# Editing a minibinder against a DUF4440 domain-containing protein

The target is a DUF4440 domain-containing protein from Actinomycetes.

Target sequence: MTTISARGSGTDGDPQVAGALAAERATLSPACRADADRLRRFLAPDFHEFGASGAEVRYEGTAERVAAYTDPDGEPIRTEHMRGTRLADGLVMVKYTAYIGGRRSHHTSLWRRVGPGHRQMFHHQGTPTGPP

Starting binder sequence: DNWETRGYDVTHDGEDYDVSYIIDREDDAAFIRIRDASGDADYYAVEEDEGGPPLDDEEAERLIRRILRRR

Folding the sequences together gives this model.
């Protein structure tokens, strides 16, 4: 059961931050991750990642690799405390905690705006939170 | 100011949410932010025809219901 009451104009959002957070959410979705063409559009040609496993990841071949191992009907990646900071016009840092394969890690992404309504991630880092 | 925010008080399956429809006229883009009682928020892109008018309240409410059903 859902009830909705409009409040009118209210709490402000920063659209650049909102856009980056929505983009991060999309890249975590099974539908996007299973679709190499869609995921590739979210990655900058200079994309670089240090993953939580210690793996180093670059733009070339990454969307295809992710799609090859992603079930489009699989469980969504669980996240907590996703938030963003506008560092400069067109540049947003996103931070969150994720649970992947039963492991908890902290994540940082940097997103660059590359056109109207379009942004690309150029940096990602995952940091394991350590064993319990 | 380059953006507009519309707020909605939402109850879904006994849980309360602070929802905002955020319109960025500079980038011709829109988003739904769903904030739960703990203060955590999730953002969803509003996938529309480019250049279309912003959703009215009825349309935004239908989209909000759709997003909440899928979570």
């Amino acid at each position: 059961m859902t009830t909705i009451s409009a409040r009118g104009s209210g709490t402000d959002g920063d659209p650049q931050v909102a856009g980056a957070l929505a983009a991060e959410r999309a890249t975590l979705s099974p539908a996007c991750r299973a679709d190499a063409d869609r995921l590739r559009r979210f990655l900058a040609p200079d994309f670089h990642e240090f993953g939580a496993s210690g793996a180093e990841v670059r733009y070339e071949g990454t969307a295809e690799r992710v799609a090859a191992y992603t079930d489009p009907d699989g469980e969504p990646i669980r996240t907590e405390h996703m938030r963003g900071t506008r560092l400069a016009d067109g540049l947003v840092m996103v931070k969150y905690t994720a649970y992947i394969g039963g492991r908890r890690s902290h994540h940082t992404s940097l997103w660059r705006r590359v056109g109207p309504g379009h942004r690309q991630m150029f940096h990602h880092q995952g940091t394991p939170t350590g064993p319990p | 100011d380059n953006w507009e925010t519309r707020g909605y008080d939402v109850t879904h399956d006994g849980e309360d949410y602070d929802v905002s429809y955020i319109i960025d006229r500079e980038d011709d883009a829109a988003f739904i932010r769903i904030r739960d009682a703990s203060g955590d928020a999730d953002y969803y892109a509003v996938e529309e025809d480019e250049g279309g008018p912003p959703l009215d309240d009825e349309e935004a409410e239908r989209l909000i219901r759709r997003i909440l059903r899928r979570r």

All structures and binding outcomes here are computed predictions, not laboratory measurements.

## Design 1: Tyr8 to Ile, Ile64 to Arg

The starting binder serves as the parent sequence until a design improves on it. Its Tyr8, in strand 1, rests against target Ile4 and Ala6 and hydrogen bonds through its backbone to target Arg7. Ile64, in the binder's helix, also meets target Ile4. Do Tyr8 to Ile and Ile64 to Arg make this a better binder?

Prediction: No, a far worse one. No reliable bound arrangement emerges. Shrinking the aromatic side chain and placing a charge beside target Ile4 probably disrupt a hydrophobic cluster, though the effects cannot be separated.

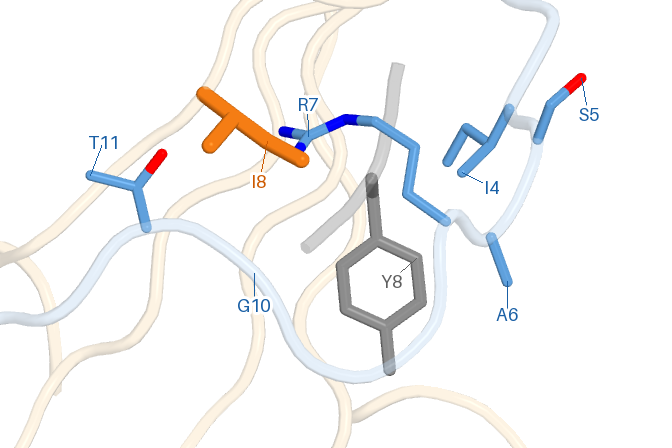
Tyr8 to Ile, overlaid on the parent's pose, with the old side chain gray, the new one orange and target residues, including Ile4, Ala6 and Arg7, blue. These views use one predicted model apiece and draw its polar contacts as dashes; the description keeps to bonds found in a majority of the models.

## Design 2: Asp27 to Val, Asp40 to Ser, Arg65 to Ser

The binder's loop residue Asp27 forms salt bridges with target Arg113 and Arg119 and touches target Pro116 and Gly117. Its Asp40, in strand 4, hydrogen bonds to target His81, while its helical Arg65 lies against target Thr2 and Ile4. Should this design be considered a downgrade from the parent sequence?

Prediction: Yes, a downgrade. Val27 keeps only target Pro116, Ser40 loses steady contact, and Ser65 merely grazes its neighbours. Binder Thr5 gains a hydrogen bond to the backbone of target Asp12. The lost salt bridges are a plausible cost, but any of the edits could contribute.

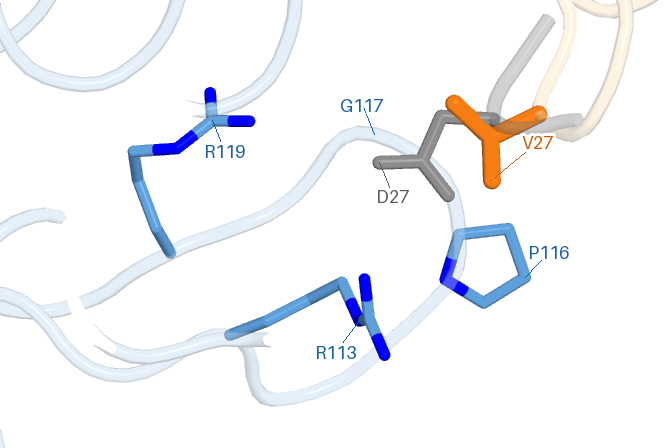
Asp27 to Val, with target Arg113, Pro116, Gly117 and Arg119.

## Design 3: Asp27 to Arg

This edit reverses the binder's charge opposite target Arg113 and Arg119. Does it weaken the interaction?

Prediction: Yes, the modelled interaction weakens. Arg27 lies against target Arg113, and the salt bridges disappear. In this parent, trading attraction for repulsion probably outweighs a new hydrogen bond from binder Arg65 to the backbone of target Thr2.

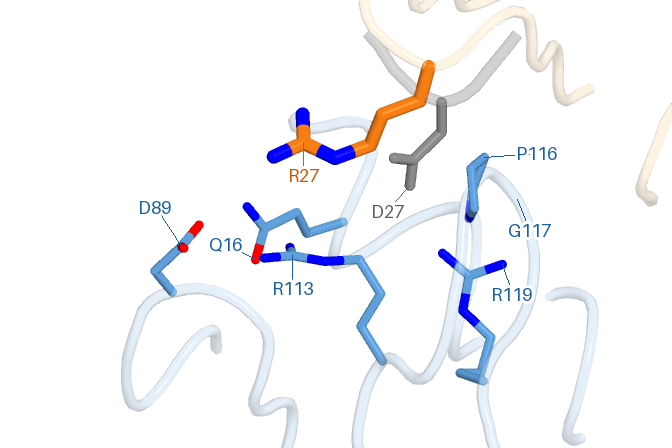
Asp27 to Arg, with target Asp89, Arg113 and Arg119.

## Design 4: Thr11 to Arg

Binder Thr11, in strand 1, pairs backbone to backbone with target Thr3. If we swap in arginine, does the binder hold on any differently?

Prediction: Not really; the expected hold is as before. Arg11 keeps the pairing, and binder Arg65 gains a hydrogen bond to the backbone of target Thr2. Position 11 is probably tolerant because its contact uses the main chain.

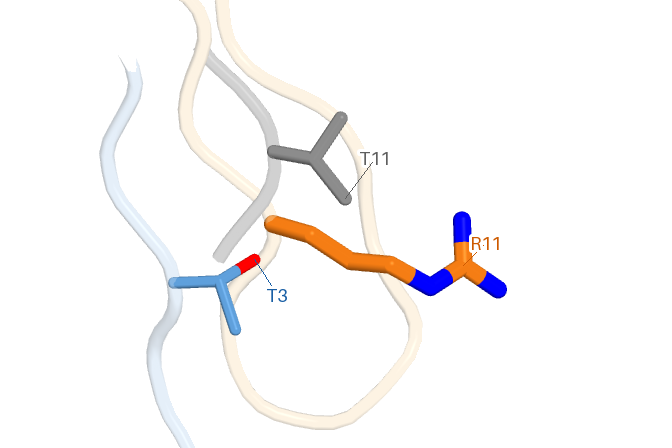
Thr11 to Arg, with target Thr3.

## Design 5: Asp40 to Glu

Binder Asp40 touches and hydrogen bonds to target His81. Is a longer acid better, worse or the same for binding?

Prediction: About the same. Glu40 preserves those contacts and also reaches the backbone of target His81. The cost of ordering a more flexible side chain may cancel the added hydrogen bond.

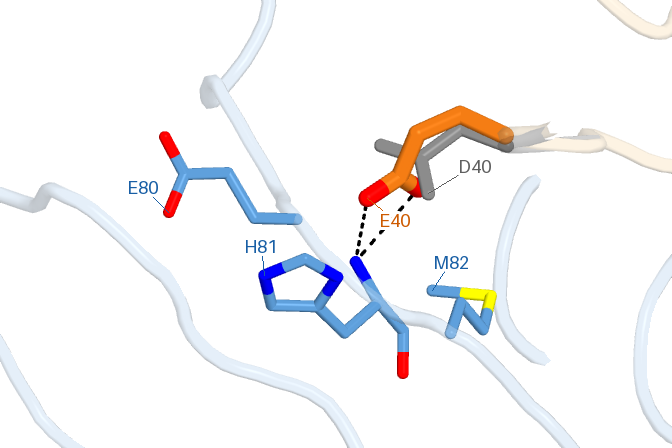
Asp40 to Glu, with target Glu80, His81 and Met82.

## Design 6: Ala29 to Glu

Ala29, in the binder's strand 3, has no lasting contact with the target. Is glutamate here predicted to improve on the parent sequence?

Prediction: Yes, an improvement. Glu29 meets target Gly117 and forms a salt bridge with target Arg119. Its length and negative charge apparently engage a basic patch beyond alanine's reach. This design becomes the parent sequence.

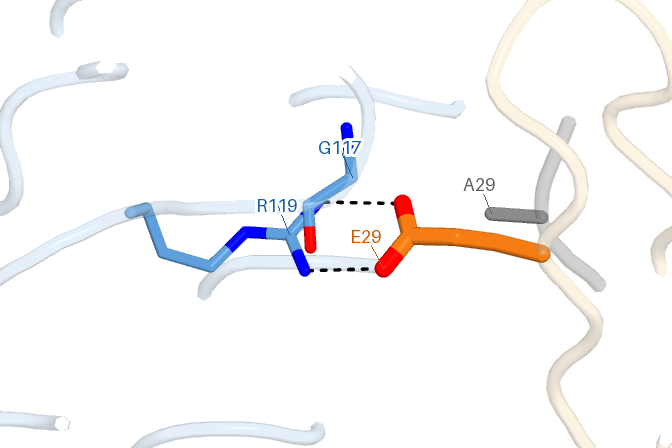
Ala29 to Glu, with target Gly117 and Arg119.

## Design 7: Glu4 to Ile, Asp40 to Ser, Tyr43 to Phe

Binder Glu4, in strand 1, brushes target Gly10, and binder Asp40 engages target His81. Tyr43, in the binder's strand 4, nestles against Ala18, Leu21 and Ala22 of a target helix. Do these edits make a better binder?

Prediction: No, a much worse one. Yet Ile4 remains peripheral, Ser40 hydrogen bonds to target His81, and Phe43 covers the same helix residues. The contacts do not explain so large a drop or single out an edit.

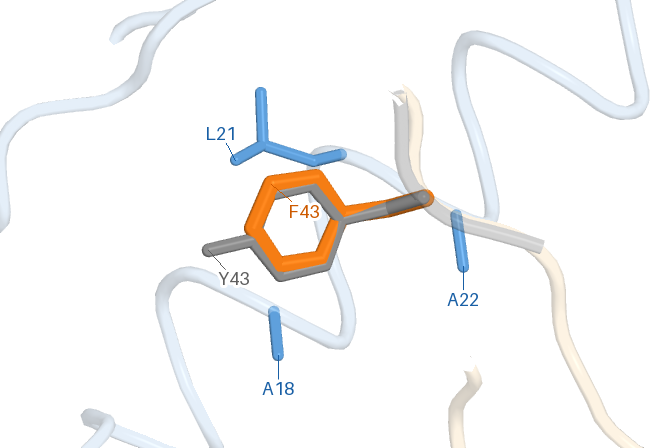
Tyr43 to Phe, with target Ala18, Leu21 and Ala22.

## Design 8: Val10 to Leu, Arg65 to Phe

Binder Val10, in strand 1, touches target Ile4, while binder Arg65 spans target Thr2 and Ile4. Is this design a downgrade from the parent sequence?

Prediction: No, essentially a lateral move. Leu10 still meets target Ile4, but binder Ile64 loses that contact and Phe65 only skims target Thr2. Extra hydrophobic bulk seems to rearrange this cluster without improving it.

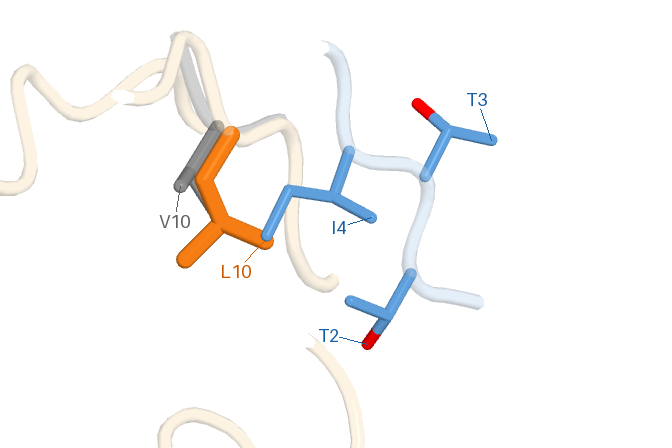
Val10 to Leu, with target Thr2, Thr3 and Ile4.

## Design 9: Asp40 to Glu alongside Glu29

Binder Asp40, the partner of target His81, is lengthened again, now in a parent carrying Glu29. Is binding better, worse or the same?

Prediction: Much the same. Glu40 again adds a hydrogen bond to the backbone of target His81, suggesting that either acid serves here. The parent sequence keeps Asp40.

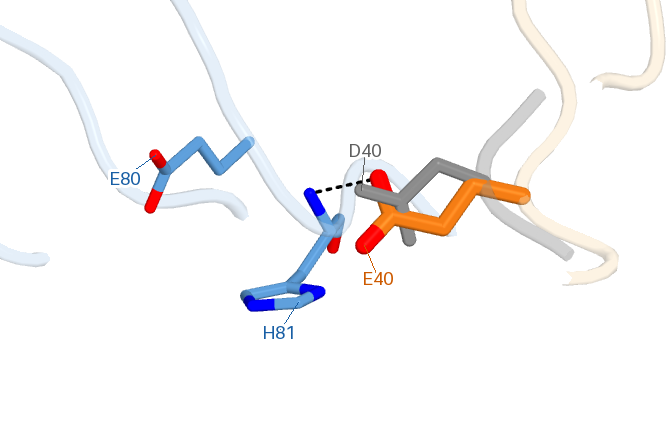
Asp40 to Glu, with target Glu80 and His81.

## Design 10: Arg6 to Asp, Asp57 to Ala

Binder Arg6, in strand 1, lightly touches target Gly8 and Ser9, and Asp57, in the binder's helix, grazes target Ala6. Do these edits improve on the parent sequence?

Prediction: No, the two are roughly equal. Asp6 hydrogen bonds to target Ser9, binder Thr5 bonds to the backbone of target Gly10, and Ala57 makes no persistent contact. The new bonds may do little more than replace bonds to water.

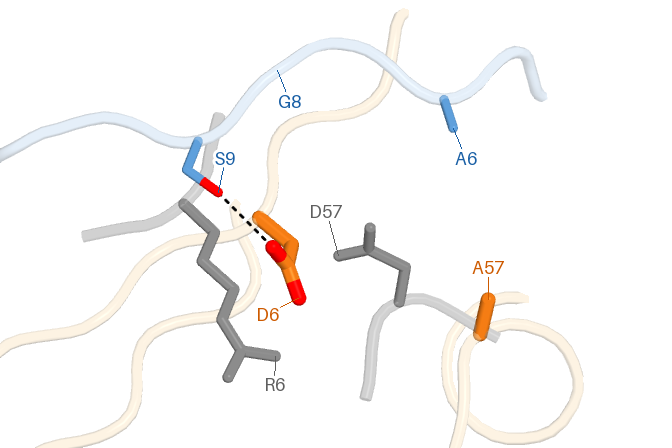
Arg6 to Asp and Asp57 to Ala, with target Ala6, Gly8 and Ser9.

## Design 11: Tyr43 to Arg

Binder Tyr43 covers the nonpolar patch formed by target Ala18, Leu21 and Ala22. Is arginine better, worse or the same for binding?

Prediction: Far worse. The binder can no longer be placed reliably on the target. A flexible, charged side chain is probably a poor substitute for an aromatic ring on this surface.

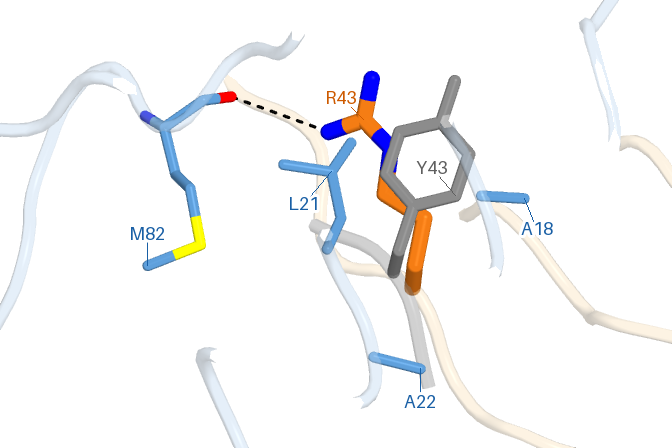
Tyr43 to Arg, with target Ala18, Leu21, Ala22 and Met82.

## Design 12: Asp42 to Pro, Ala45 to Gln

In the binder's strand 4, Asp42 forms a salt bridge with target Arg25, and Ala45 just reaches target Ala22. Is this design predicted to be an improvement?

Prediction: No, a large step backward. Pro42 and Gln45 only brush those residues, and binder Glu47 loses its salt bridge with target Arg38. Binder Trp3 shifts its contacts, while binder Ile22 meets target Pro15. Proline removes a charge and a backbone hydrogen bond donor, possibly distorting the strand that presents Tyr43, although Gln45 may share the blame.

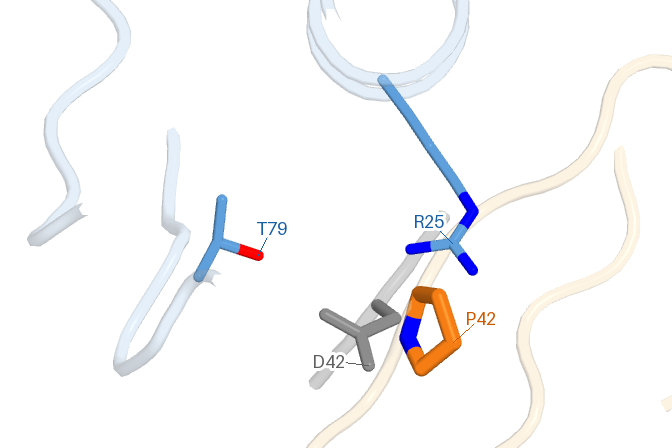
Asp42 to Pro, with target Arg25 and Thr79.

## Design 13: Gly7 to Ser, Asp9 to Gly

In the binder's strand 1, Gly7 pairs with the backbone of target Arg7 and Gly8. Binder Asp9 pairs with target Ser5 and forms a salt bridge with target Arg7. Do these edits make a better binder?

Prediction: Yes, they do. Both positions keep their backbone pairing, although target Arg7 loses its salt bridges to binder positions 9 and 18 and its hydrogen bond to binder Tyr8. The contacts do not explain the gain. Serine may steady the strand at position 7, but neither edit is tested alone. Both enter the parent sequence.

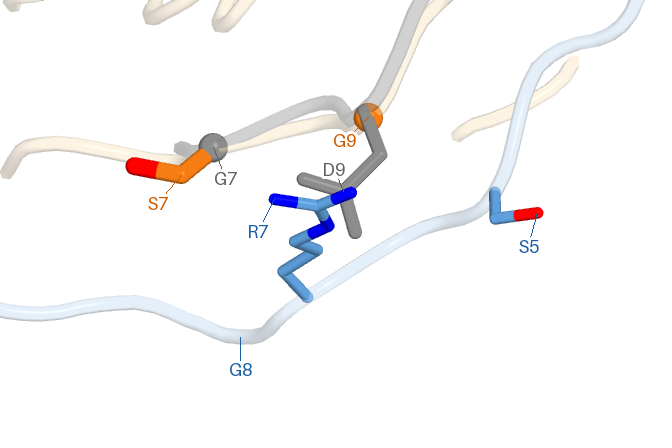
Gly7 to Ser and Asp9 to Gly, with target Ser5, Arg7 and Gly8.

## Design 14: Gly9 to Asp, Asp27 to Arg, Pro54 to Asn

Binder Gly9 pairs with target Ser5. Binder Asp27 now forms a salt bridge with target Arg113 and touches target Pro116, while Pro54, in a binder loop, makes no steady contact. Should this design be considered a downgrade?

Prediction: No, an upgrade, and all three edits are carried forward. Binder Asp9 and Asp18 regain salt bridges with target Arg7. Arg27 lies against target Gln16 and Arg113 and forms a salt bridge with target Asp89. Some contacts fade, including binder Phe31 with target Ala22.

Arg27 alone is unfavourable in design 3, so context may matter: here it finds an acidic partner, and binder Glu29 may offset the repulsion from target Arg113. Alternatively, the other edits may simply outweigh its cost.

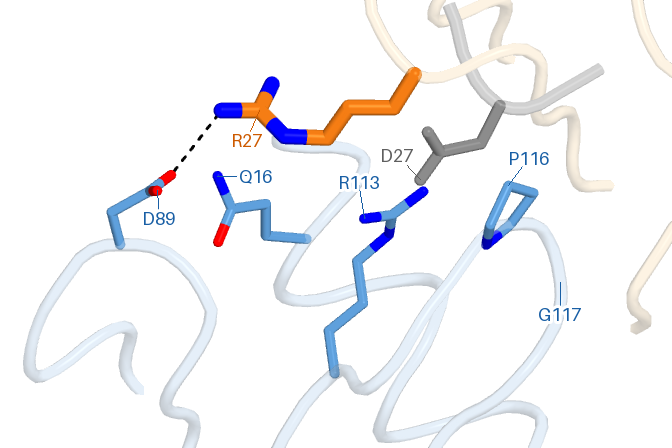
Asp27 to Arg, with target Gln16, Asp89 and Arg113.

## Design 15: Glu4 to Asn

Binder Glu4 only skims target Ser9 and Gly10. Does asparagine weaken the interaction?

Prediction: No, the computed interaction is essentially unaffected. Asn4 is equally peripheral, suggesting that the charge matters little. Binder Thr5 and Ile22 lose contact with target Thr11 and Gly13, respectively, at no evident cost.

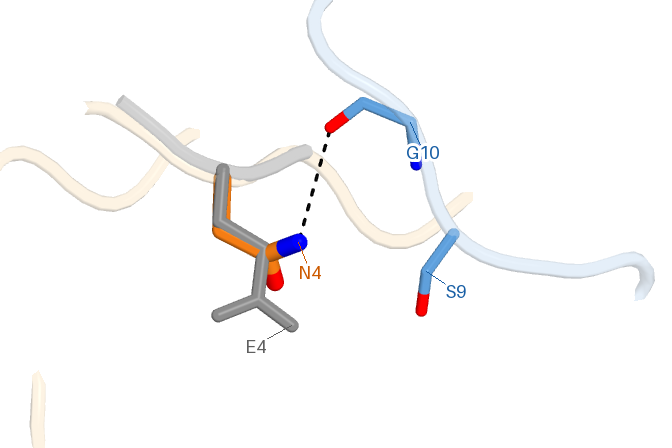
Glu4 to Asn, with target Ser9 and Gly10.

## Design 16: Ser7 to Glu, Thr11 to Arg, Arg27 to Met

Binder Ser7 pairs with target Arg7 and Gly8, and binder Thr11 with target Thr3. Binder Arg27 contacts target Gln16, Asp89 and Arg113. With these edits, does the binder hold on any differently?

Prediction: Yes, its expected hold loosens. Glu7 and Arg11 preserve the pairing, but Met27 lacks the salt bridge and scarcely reaches the target. Binder Trp3 and Thr5 lose contacts around target Thr11 and Asp12, despite added packing elsewhere. Since Arg11 alone is neutral in design 4, Glu7 and Met27 are the likelier causes.

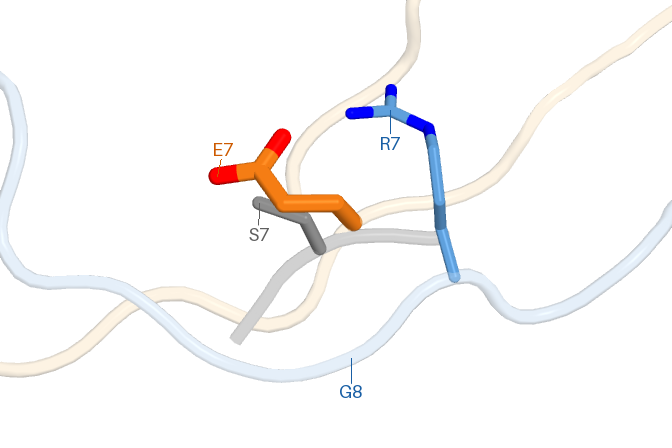
Ser7 to Glu, with target Arg7 and Gly8.

## Design 17: Glu29 to Arg, Arg33 to Lys, Asp42 to Leu

Each of these binder residues forms salt bridges: Glu29 with target Arg113 and Arg119, Arg33 in strand 3 with target Asp12, and Asp42 with target Arg25. Is the edited binder better, worse or the same?

Prediction: Much worse. The binder shifts, bringing Arg29 to target Ala18 and Leu42 to target Arg83, while Lys33 stays paired with target Asp12. Removing acids that face target arginines probably unseats it, though no edit is isolated.

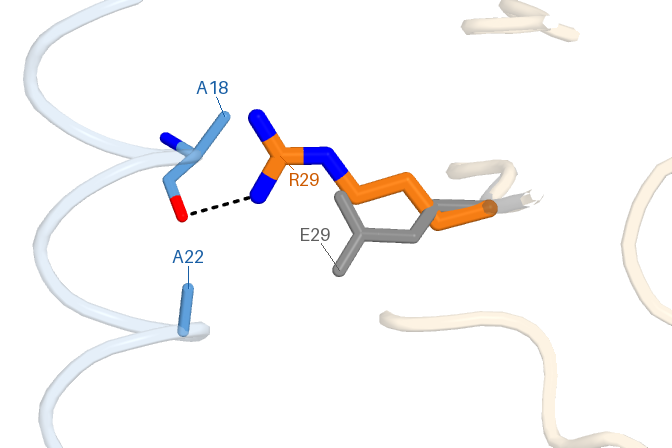
Glu29 to Arg, with the parent binder overlaid on the new pose beside target Ala18 and Ala22.

## Design 18: Glu29 to Ser

Besides pairing with target Arg113 and Arg119, binder Glu29 hydrogen bonds to the backbone of target Gly117. Is serine predicted to improve on the parent sequence?

Prediction: No, a step backward. Ser29 only grazes target Gly117, and the salt bridges vanish. Like alanine, it probably lacks the reach and charge this patch favours.

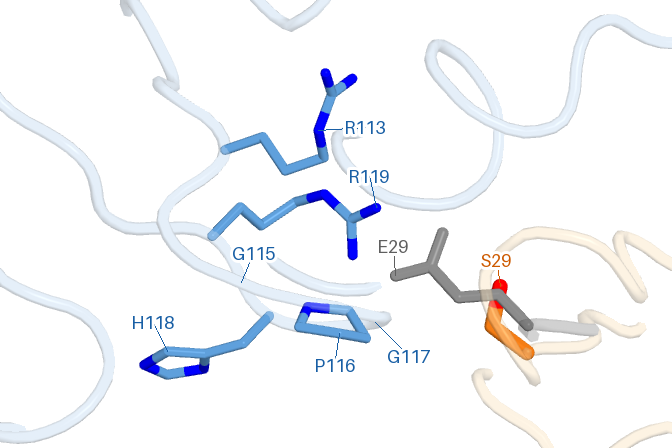
Glu29 to Ser, with target Arg113, Gly117 and Arg119.

## What this target wants from a binder

Design 14 ranks best overall, with a confidently modelled interface and far better predicted binding than the start. Its net edits are Gly7 to Ser, Asp27 to Arg, Ala29 to Glu and Pro54 to Asn.

Final binder sequence: DNWETRSYDVTHDGEDYDVSYIIDRERDEAFIRIRDASGDADYYAVEEDEGGPNLDDEEAERLIRRILRRR

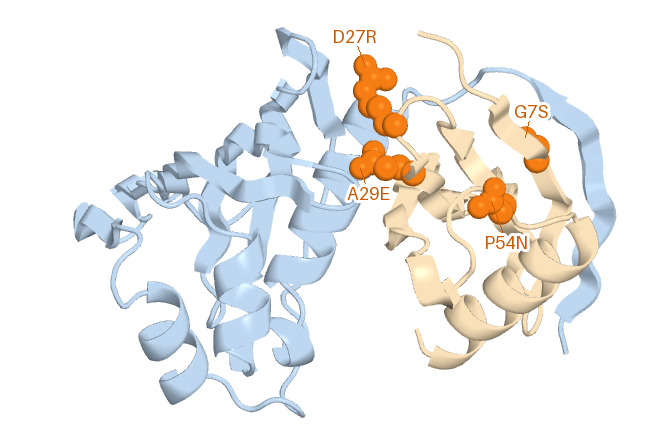
The final complex, with the target pale blue, the binder pale orange and side chains that differ from the start as orange spheres.

The predictions favour a binder whose first strand pairs with the target's N-terminal strand, with Tyr8, Val10 and Ile64 forming a hydrophobic cluster around target Ile4. Binder Trp3, Phe31 and Tyr43 lay aromatic rings along the target helix from Pro15 to Ala22, with the most direct evidence for Tyr43.

Around this packing, they favour acids facing target arginines, above all binder Glu29 opposite Arg113 and Arg119, and probably binder Asp42 opposite Arg25. The best design also has Ser7, Asp9 and Arg27, but their separate contributions are unresolved, and Arg27 is unfavourable in the starting background.

The predictions discourage charge on the nonpolar patches, a short or basic residue at binder position 29 and, less certainly, proline in strand 4. Extra hydrogen bonds from binder positions 6 and 40 bring no clear predicted gain.